Student: How does an antibody grip a site that mixes a loop of aromatic residues and glycines with helices bearing both charged and greasy side chains? The target is a bacteriocin immunity protein from Bacilli.

Target sequence: MRKLNWFSGGTERSDQAETIIHDLLNQLPSELRTAPLQKVLTSYLKELERKDTSVPLILSRMNLDIAKTIRNNKINLTEFQSQKLKELTNLSSIRYGY

Starting antibody Fv: VH: QVQLQESGPGLVKPSETLSLTCTVSGFSVSLYYLHWVRQAPGKGLEWLGVITNSGSTNYNTPFTSRLTISVDTSKNQFSLKLSSVTAADTAVYYCARMGARGLSHWGQGTLVTVSS VL: EIVLTQSPDFQSVTPKEKVTITCRASQSVGISLHWYQQKPDQSPKLLIKHAFVQMSGIPSRFSGSGSGTDFTLTINSLEAEDAATYYCQQSKSSPSTFGQGTKLEIK

Here is the predicted structure of the unmutated complex.
């Protein structure tokens, strides 16, 4: 049976980000080195659903926290993870917002 | 406002084809994964299948030979056809939209009874 | 096919008490597990997505936890309006599947 891909369209930036984070969390191993990244991703997944603040501000903070977490924990990304993080970074571009 | 609404005959004879339409508003059918779920009276939820935004379909195993899900973008509708029905196909049928994450929006459901 | 088994099938509960419903998957679904509430004669309502993300507009007394195969829906202080049937659903693998449901009634 082919693996079901539940990623679907929608044009809202928050929904796109939540899908990317979900896919990352399902792929990240349960290891000491990646646990801080899982915690960051989990926290922002919740924040994006609440939508208590502007989505561009949430995405900007998230991308900085992700970059810092990867650097500080010397996380080696798979090609899939690198591609998903690139997609996530591209969502925070002002070209999407204006 | 996102809305989904099922429509179609409430009574279908055994061996015939059950045909339902989900009419949507507040979004384009071409942009979302769209699902059908049913619930026999007094029973649990049963996932029937999905049509993706690219038009690909995926059906629950017992239904692969009998189920067709299709989309009509010009009418902003998607539909279900279930052939060769029996009394076991009597259920409330729901259409639902998958957002990025789960079945976040549902129609109100329509009861279809399979009886002579 | 991934089978989801809920516990309990049925529970009669006093208001203001804590309720815990479990969902066990026959194989890992990661966080691709969702919880729905269905009141009589209504369509299902998504409560929790991704195992732990509460949907906007859902009362804070509802929470979800777990990953992999073992998941929990918790209602911290049950209210009368929470009488309903609750379903888990996995969206990790095709076909998508639902648990058999857990019916909550108020004493």
């Amino acid at each position: 049976m082919r693996k079901l891909n539940w990623f679907s369209g929608g044009t809202e930036r928050s929904d796109q980000a939540e899908t990317i984070i979900h896919d990352l969390l399902n792929q990240l191993p349960s290891e000491l080195r990646t646990a801080p990244l899982q915690k960051v991703l989990t926290s922002y997944l919740k924040e994006l659903e609440r939508k208590d603040t502007s989505v561009p501000l949430i995405l900007s903070r998230m991308n900085l926290d992700i970059a810092k977490t990867i650097r500080n924990n010397k996380i080696n990304l798979t090609e899939f993870q690198s591609q998903k993080l690139k997609e996530l970074t591209n969502l925070s571009s002002i070209r999407y917002g204006y | 406002q996102v809305q989904l609404q099922e429509s179609g005959p409430g009574l279908v004879k055994p061996s015939e084809t059950l045909s339902l339409t989900c009419t949507v508003s507040g979004f384009s059918v071409s942009l979302y994964y769209l699902h059908w779920v049913r619930q026999a009276p007094g029973k649990g939820l049963e996932w029937l299948g999905v049509i993706t935004n690219s038009g690909s379909t995926n059906y629950n195993t017992p239904f692969t030979s009998r189920l067709t899900i299709s989309v009509d973008t010009s009418k902003n509708q998607f539909s279900l056809k279930l052939s060769s029905v029996t009394a076991a196909d009597t259920a409330v049928y729901y259409c639902a939209r998958m957002g990025a994450r789960g079945l976040s929006h549902w129609g109100q459901g329509t009861l279809v009874t399979v009886s002579s | 096919e991934i089978v989801l088994t809920q516990s309990p099938d049925f529970q009669s509960v006093t208001p203001k008490e804590k309720v815990t419903i479990t969902c066990r998957a026959s194989q890992s679904v990661g966080i691709s597990l969702h919880w729905y509430q269905q009141k009589p004669d209504q369509s299902p309502k998504l409560l929790i997505k991704h195992a732990f993300v509460q949907m906007s507009g859902i009362p804070s007394r509802f929470s979800g936890s777990g990953s992999g195969t073992d998941f929990t829906l918790t209602i911290n202080s049950l209210e009368a309006e929470d009488a309903a049937t609750y379903y888990c659903q996995q969206s990790k693998s095709s076909p998508s599947t639902f648990g058999q449901g857990t019916k909550l009634e108020i004493k």

Tutor: It has to cover nonpolar surface while leaving polar groups with partners or water. Every structure and outcome here reflects a computational prediction of the interface, and none is a laboratory measurement. Numbering runs sequentially along each chain, without an antibody scheme.

Student: The first trial swaps light-chain Val53 to Ala. What happens?

Tutor: This CDR-L2 valine rests against the target's Leu45, Lys46 and Glu49. With alanine, the modelled interaction gets much weaker, and no reliable binding arrangement emerges. A lone methyl probably cannot cover that stretch of helix.

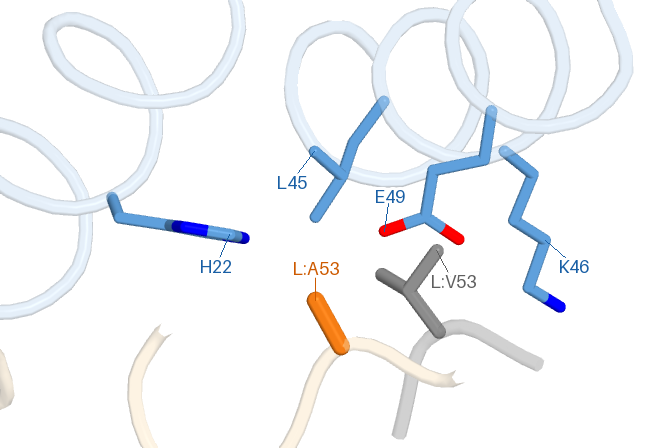
Light-chain Val53 to Ala near target His22, Leu45, Lys46 and Glu49, with the old side chain gray, the new one orange and target residues blue. Only one of the repeated predictions is pictured each time, with dashes for its possible hydrogen bonds; the description keeps to bonds found in a majority of the models.

Student: What about light-chain Ser94 to Val?

Tutor: In the parent sequence, meaning the best so far, this CDR-L3 serine has no consistent target contact. Even so, the swap brings a large predicted loss and leaves the antibody's placement uncertain. The contacts do not explain why.

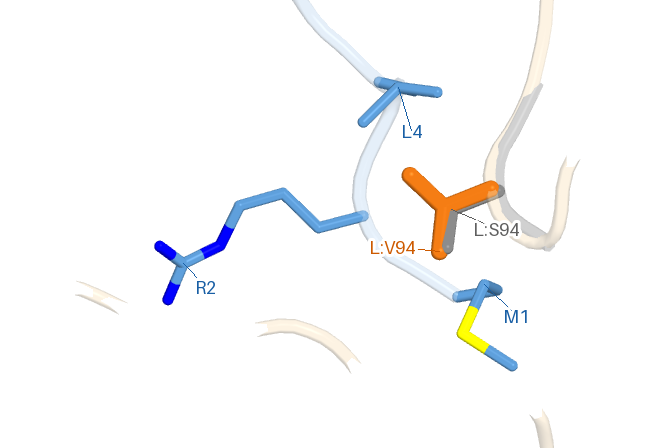
Light-chain Ser94 to Val, overlaid on the parent complex near target Met1, Arg2 and Leu4.

Student: And light-chain Ser91 to Arg, in the same loop?

Tutor: This serine also lacks a steady partner. Arginine is strongly disfavored by the calculation, which settles on no convincing complex. Its long, charged side chain may not fit beside the target loop.

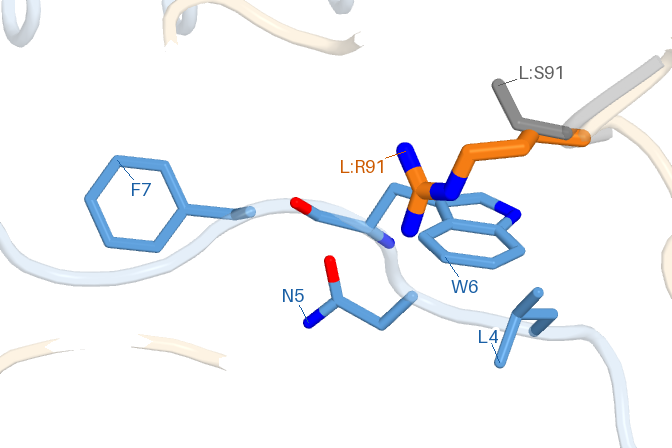
Light-chain Ser91 to Arg, overlaid on the parent complex near target Asn5, Trp6 and Phe7.

Student: How does heavy-chain Leu31 to Ile fare?

Tutor: The leucine, in CDR-H1, only grazes target Gly10 and Thr11. The prediction is essentially unchanged. Isoleucine lies against both and forms a backbone-to-backbone hydrogen bond with Gly10, but exchanging similar greasy groups apparently offers little. Leucine stays.

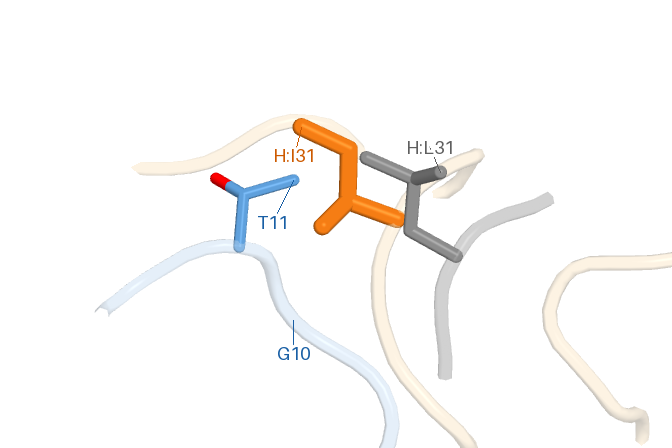
Heavy-chain Leu31 to Ile beside target Gly10 and Thr11.

Student: What does light-chain Ser94 to Leu do?

Tutor: It replaces that same unpartnered serine, and the modelled interface deteriorates sharply, with no dependable placement. Taken with valine, this suggests that the loop needs something small or polar here.

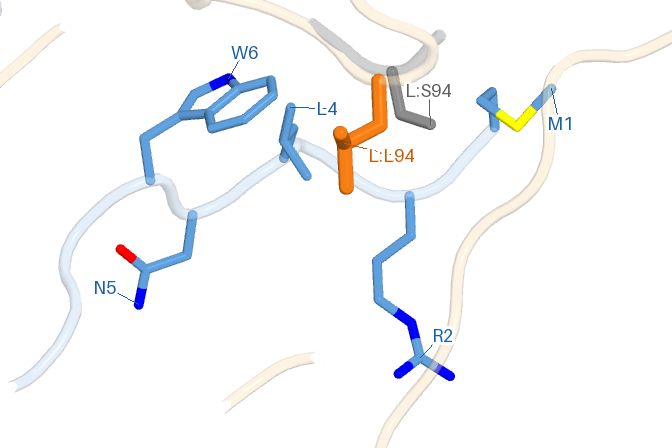
Light-chain Ser94 to Leu, overlaid on the parent complex near target Leu4, Asn5 and Trp6.

Student: And light-chain Phe52 to Gln?

Tutor: This CDR-L2 ring covers target Thr42, Leu45 and Lys46. The predicted loss is large, and the complex becomes poorly defined. A flexible amide is probably a poor substitute for a broad nonpolar face against the helix.

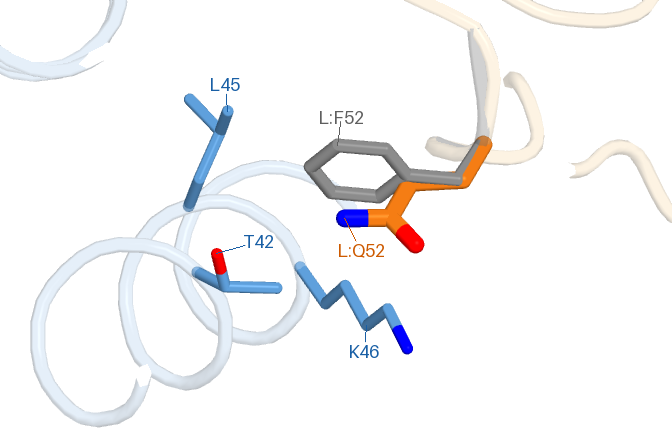
Light-chain Phe52 to Gln, overlaid on the parent complex near target Thr42, Leu45 and Lys46.

Student: What comes of light-chain Ser96 to Asp?

Tutor: The serine, in CDR-L3, touches target Trp6. Aspartate is heavily disfavored by the calculation, leaving no trustworthy contacts to inspect. Stripping water from a carboxylate beside an aromatic ring may be too costly.

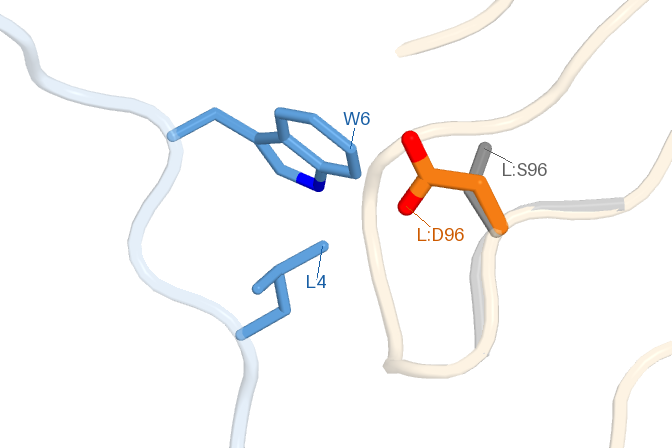
Light-chain Ser96 to Asp, overlaid on the parent complex near target Leu4 and Trp6.

Student: How about heavy-chain Leu31 to Ser?

Tutor: The leucine still just brushes target Gly10 and Thr11. This swap gives a predicted gain and enters the parent sequence. Serine touches the same pair just as lightly, so contacts do not explain the gain. Perhaps a polar group better suits a partly exposed position.

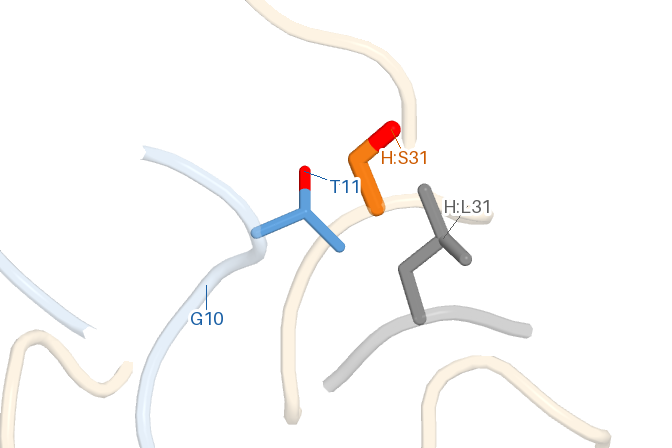
Heavy-chain Leu31 to Ser beside target Gly10 and Thr11.

Student: What happens with heavy-chain Tyr33 to Gln?

Tutor: This CDR-H1 tyrosine hydrogen-bonds to the backbone of target Asn5 and lies against Trp6, Phe7 and Ser8. The modelled interaction stays about level, so tyrosine remains. Glutamine loses the Trp6 packing but bonds to the backbones of Asn5, Phe7 and Ser8. Contacts also appear elsewhere, including heavy-chain Tyr32 against target Glu12. The additions may offset the lost ring.

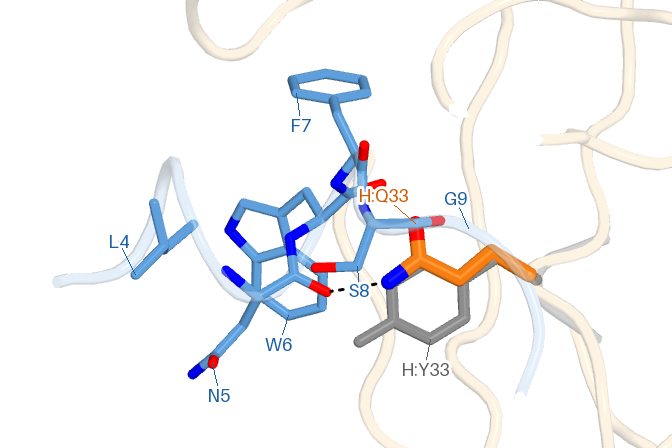
Heavy-chain Tyr33 to Gln along the target stretch from Leu4 to Gly9.

Student: And light-chain Ser91 to Thr?

Tutor: In the current parent sequence, this serine touches target Phe7. The modelled interface improves, and the swap is carried forward. Threonine keeps that contact. Meanwhile heavy-chain Ser31 gains a backbone hydrogen bond with target Thr11, and light-chain Ser56 loses its backbone bond to target Glu49. An extra methyl plausibly fits snugly where arginine is too large.

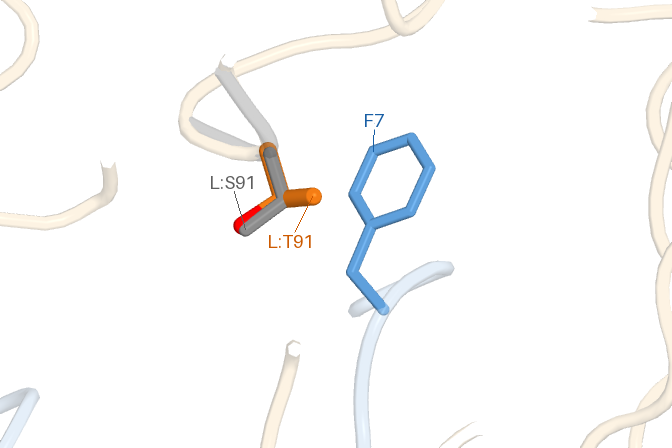
Light-chain Ser91 to Thr beside target Phe7.

Student: What about heavy-chain His35 to Tyr?

Tutor: This CDR-H1 histidine also meets target Phe7. Tyrosine makes the modelled interaction far weaker, with no clear docking arrangement. The bigger ring may crowd the space that Phe7 occupies.

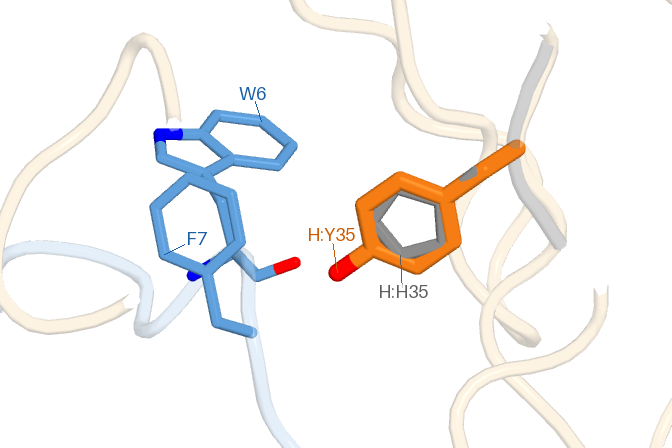
Heavy-chain His35 to Tyr, overlaid on the parent complex near target Trp6 and Phe7.

Student: How does heavy-chain Ser31 to Asn compare?

Tutor: The serine's backbone bonds to that of target Thr11. The calculation shows no real preference, so serine stays. Asparagine keeps the bond, presumably because it requires no particular side chain.

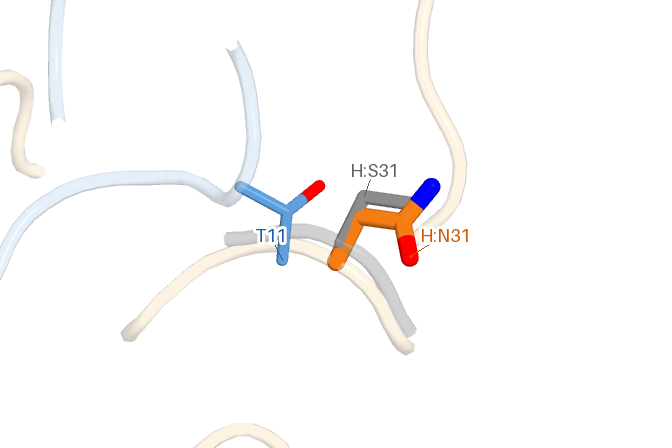
Heavy-chain Ser31 to Asn beside target Thr11.

Student: And heavy-chain Met98 to Asn?

Tutor: This CDR-H3 methionine nestles against target Phe7. The result is a large predicted loss. Asparagine hydrogen-bonds to the Phe7 backbone instead, which apparently cannot repay the lost nonpolar packing.

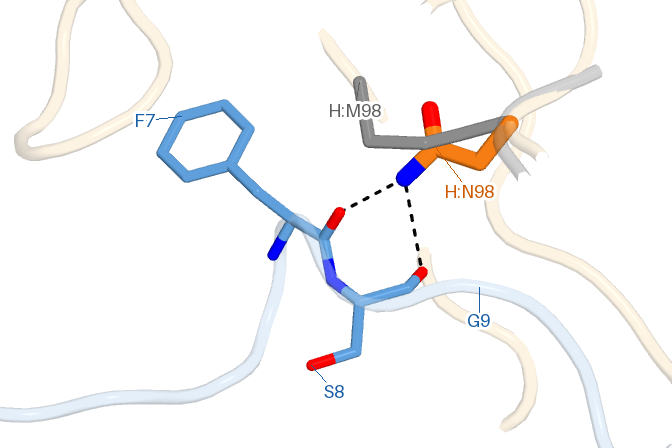
Heavy-chain Met98 to Asn near target Phe7, Ser8 and Gly9.

Student: What does light-chain Lys49 to Arg do?

Tutor: This framework lysine forms salt bridges with target Glu18 and Glu49. The modelled interface deteriorates badly, and the antibody has no assured position. Since the charge is preserved, the broader guanidinium group probably fits poorly between the carboxylates.

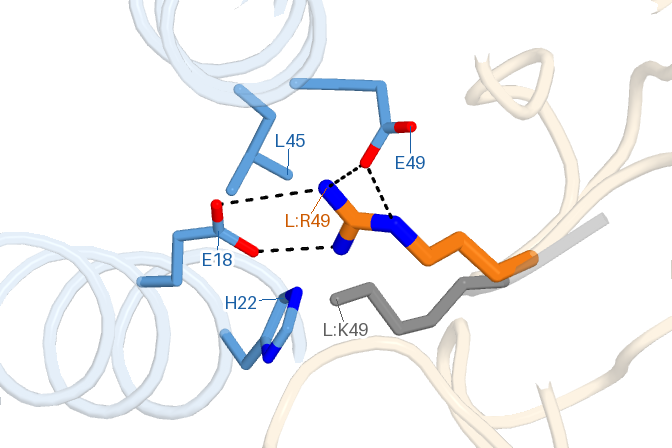
Light-chain Lys49 to Arg near target Glu18, His22, Leu45 and Glu49.

Student: What about heavy-chain Gly99 to Ser?

Tutor: The glycine, in CDR-H3, makes only glancing contact with target Gly9 and Asp15. Serine is favored by the calculation and joins the parent sequence. Its contacts are equally faint and offer no explanation, though it may steady the loop by restricting backbone motion.

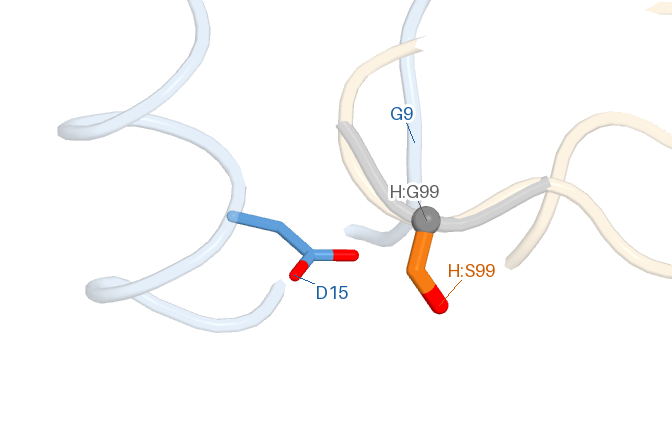
Heavy-chain Gly99 to Ser near target Gly9 and Asp15.

Student: And heavy-chain Ser31 to Asp?

Tutor: Serine still shares its backbone bond with target Thr11. The modelled interaction holds about steady, and the parent sequence is retained. Aspartate makes the same bond, suggesting that this position accepts various small polar groups, even a charged one.

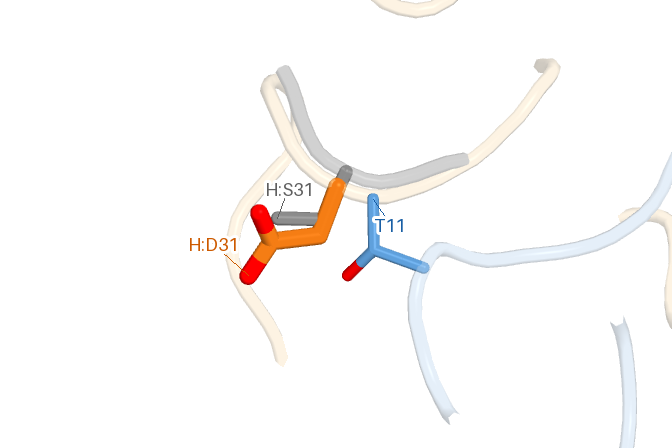
Heavy-chain Ser31 to Asp beside target Thr11.

Student: Which design comes out best overall?

Tutor: The one combining heavy-chain Leu31 to Ser, light-chain Ser91 to Thr and heavy-chain Gly99 to Ser. It shows a large predicted gain over the start, and its interface is modelled with confidence.

Final sequence: VH: QVQLQESGPGLVKPSETLSLTCTVSGFSVSSYYLHWVRQAPGKGLEWLGVITNSGSTNYNTPFTSRLTISVDTSKNQFSLKLSSVTAADTAVYYCARMSARGLSHWGQGTLVTVSS VL: EIVLTQSPDFQSVTPKEKVTITCRASQSVGISLHWYQQKPDQSPKLLIKHAFVQMSGIPSRFSGSGSGTDFTLTINSLEAEDAATYYCQQTKSSPSTFGQGTKLEIK

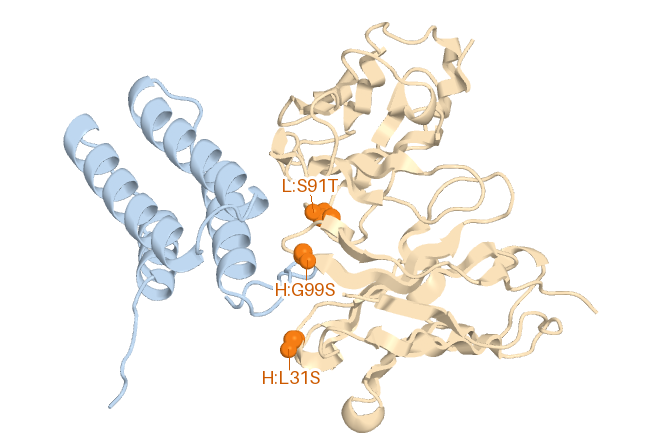
The whole final complex, with the target pale blue, the antibody pale orange and side chains that differ from the start as orange spheres.

Student: So what does this target want from a binder?

Tutor: At the target loop, the predictions favor a close fit around Phe7. In the final model it is surrounded by heavy-chain Tyr33, His35, Trp47, Met98 and Arg101, and light-chain Thr91, Ser94 and Ser96. Those light-chain positions do best with small hydroxyl-bearing residues, and heavy-chain 98 with nonpolar packing, while heavy-chain 33 accepts tyrosine or glutamine. At the margins, the heavy chain fares better with a small polar residue at 31 and serine at 99.

Along the helices, the calculation favors nonpolar cover from light-chain Phe52 and Val53 over target Leu45 and Lys46, with light-chain Lys49 bridging target Glu18 and Glu49. It disfavors shrinking that cover or making it polar, replacing the bridging lysine with arginine, and adding much bulk or a new charge beside the target's Trp6 and Phe7.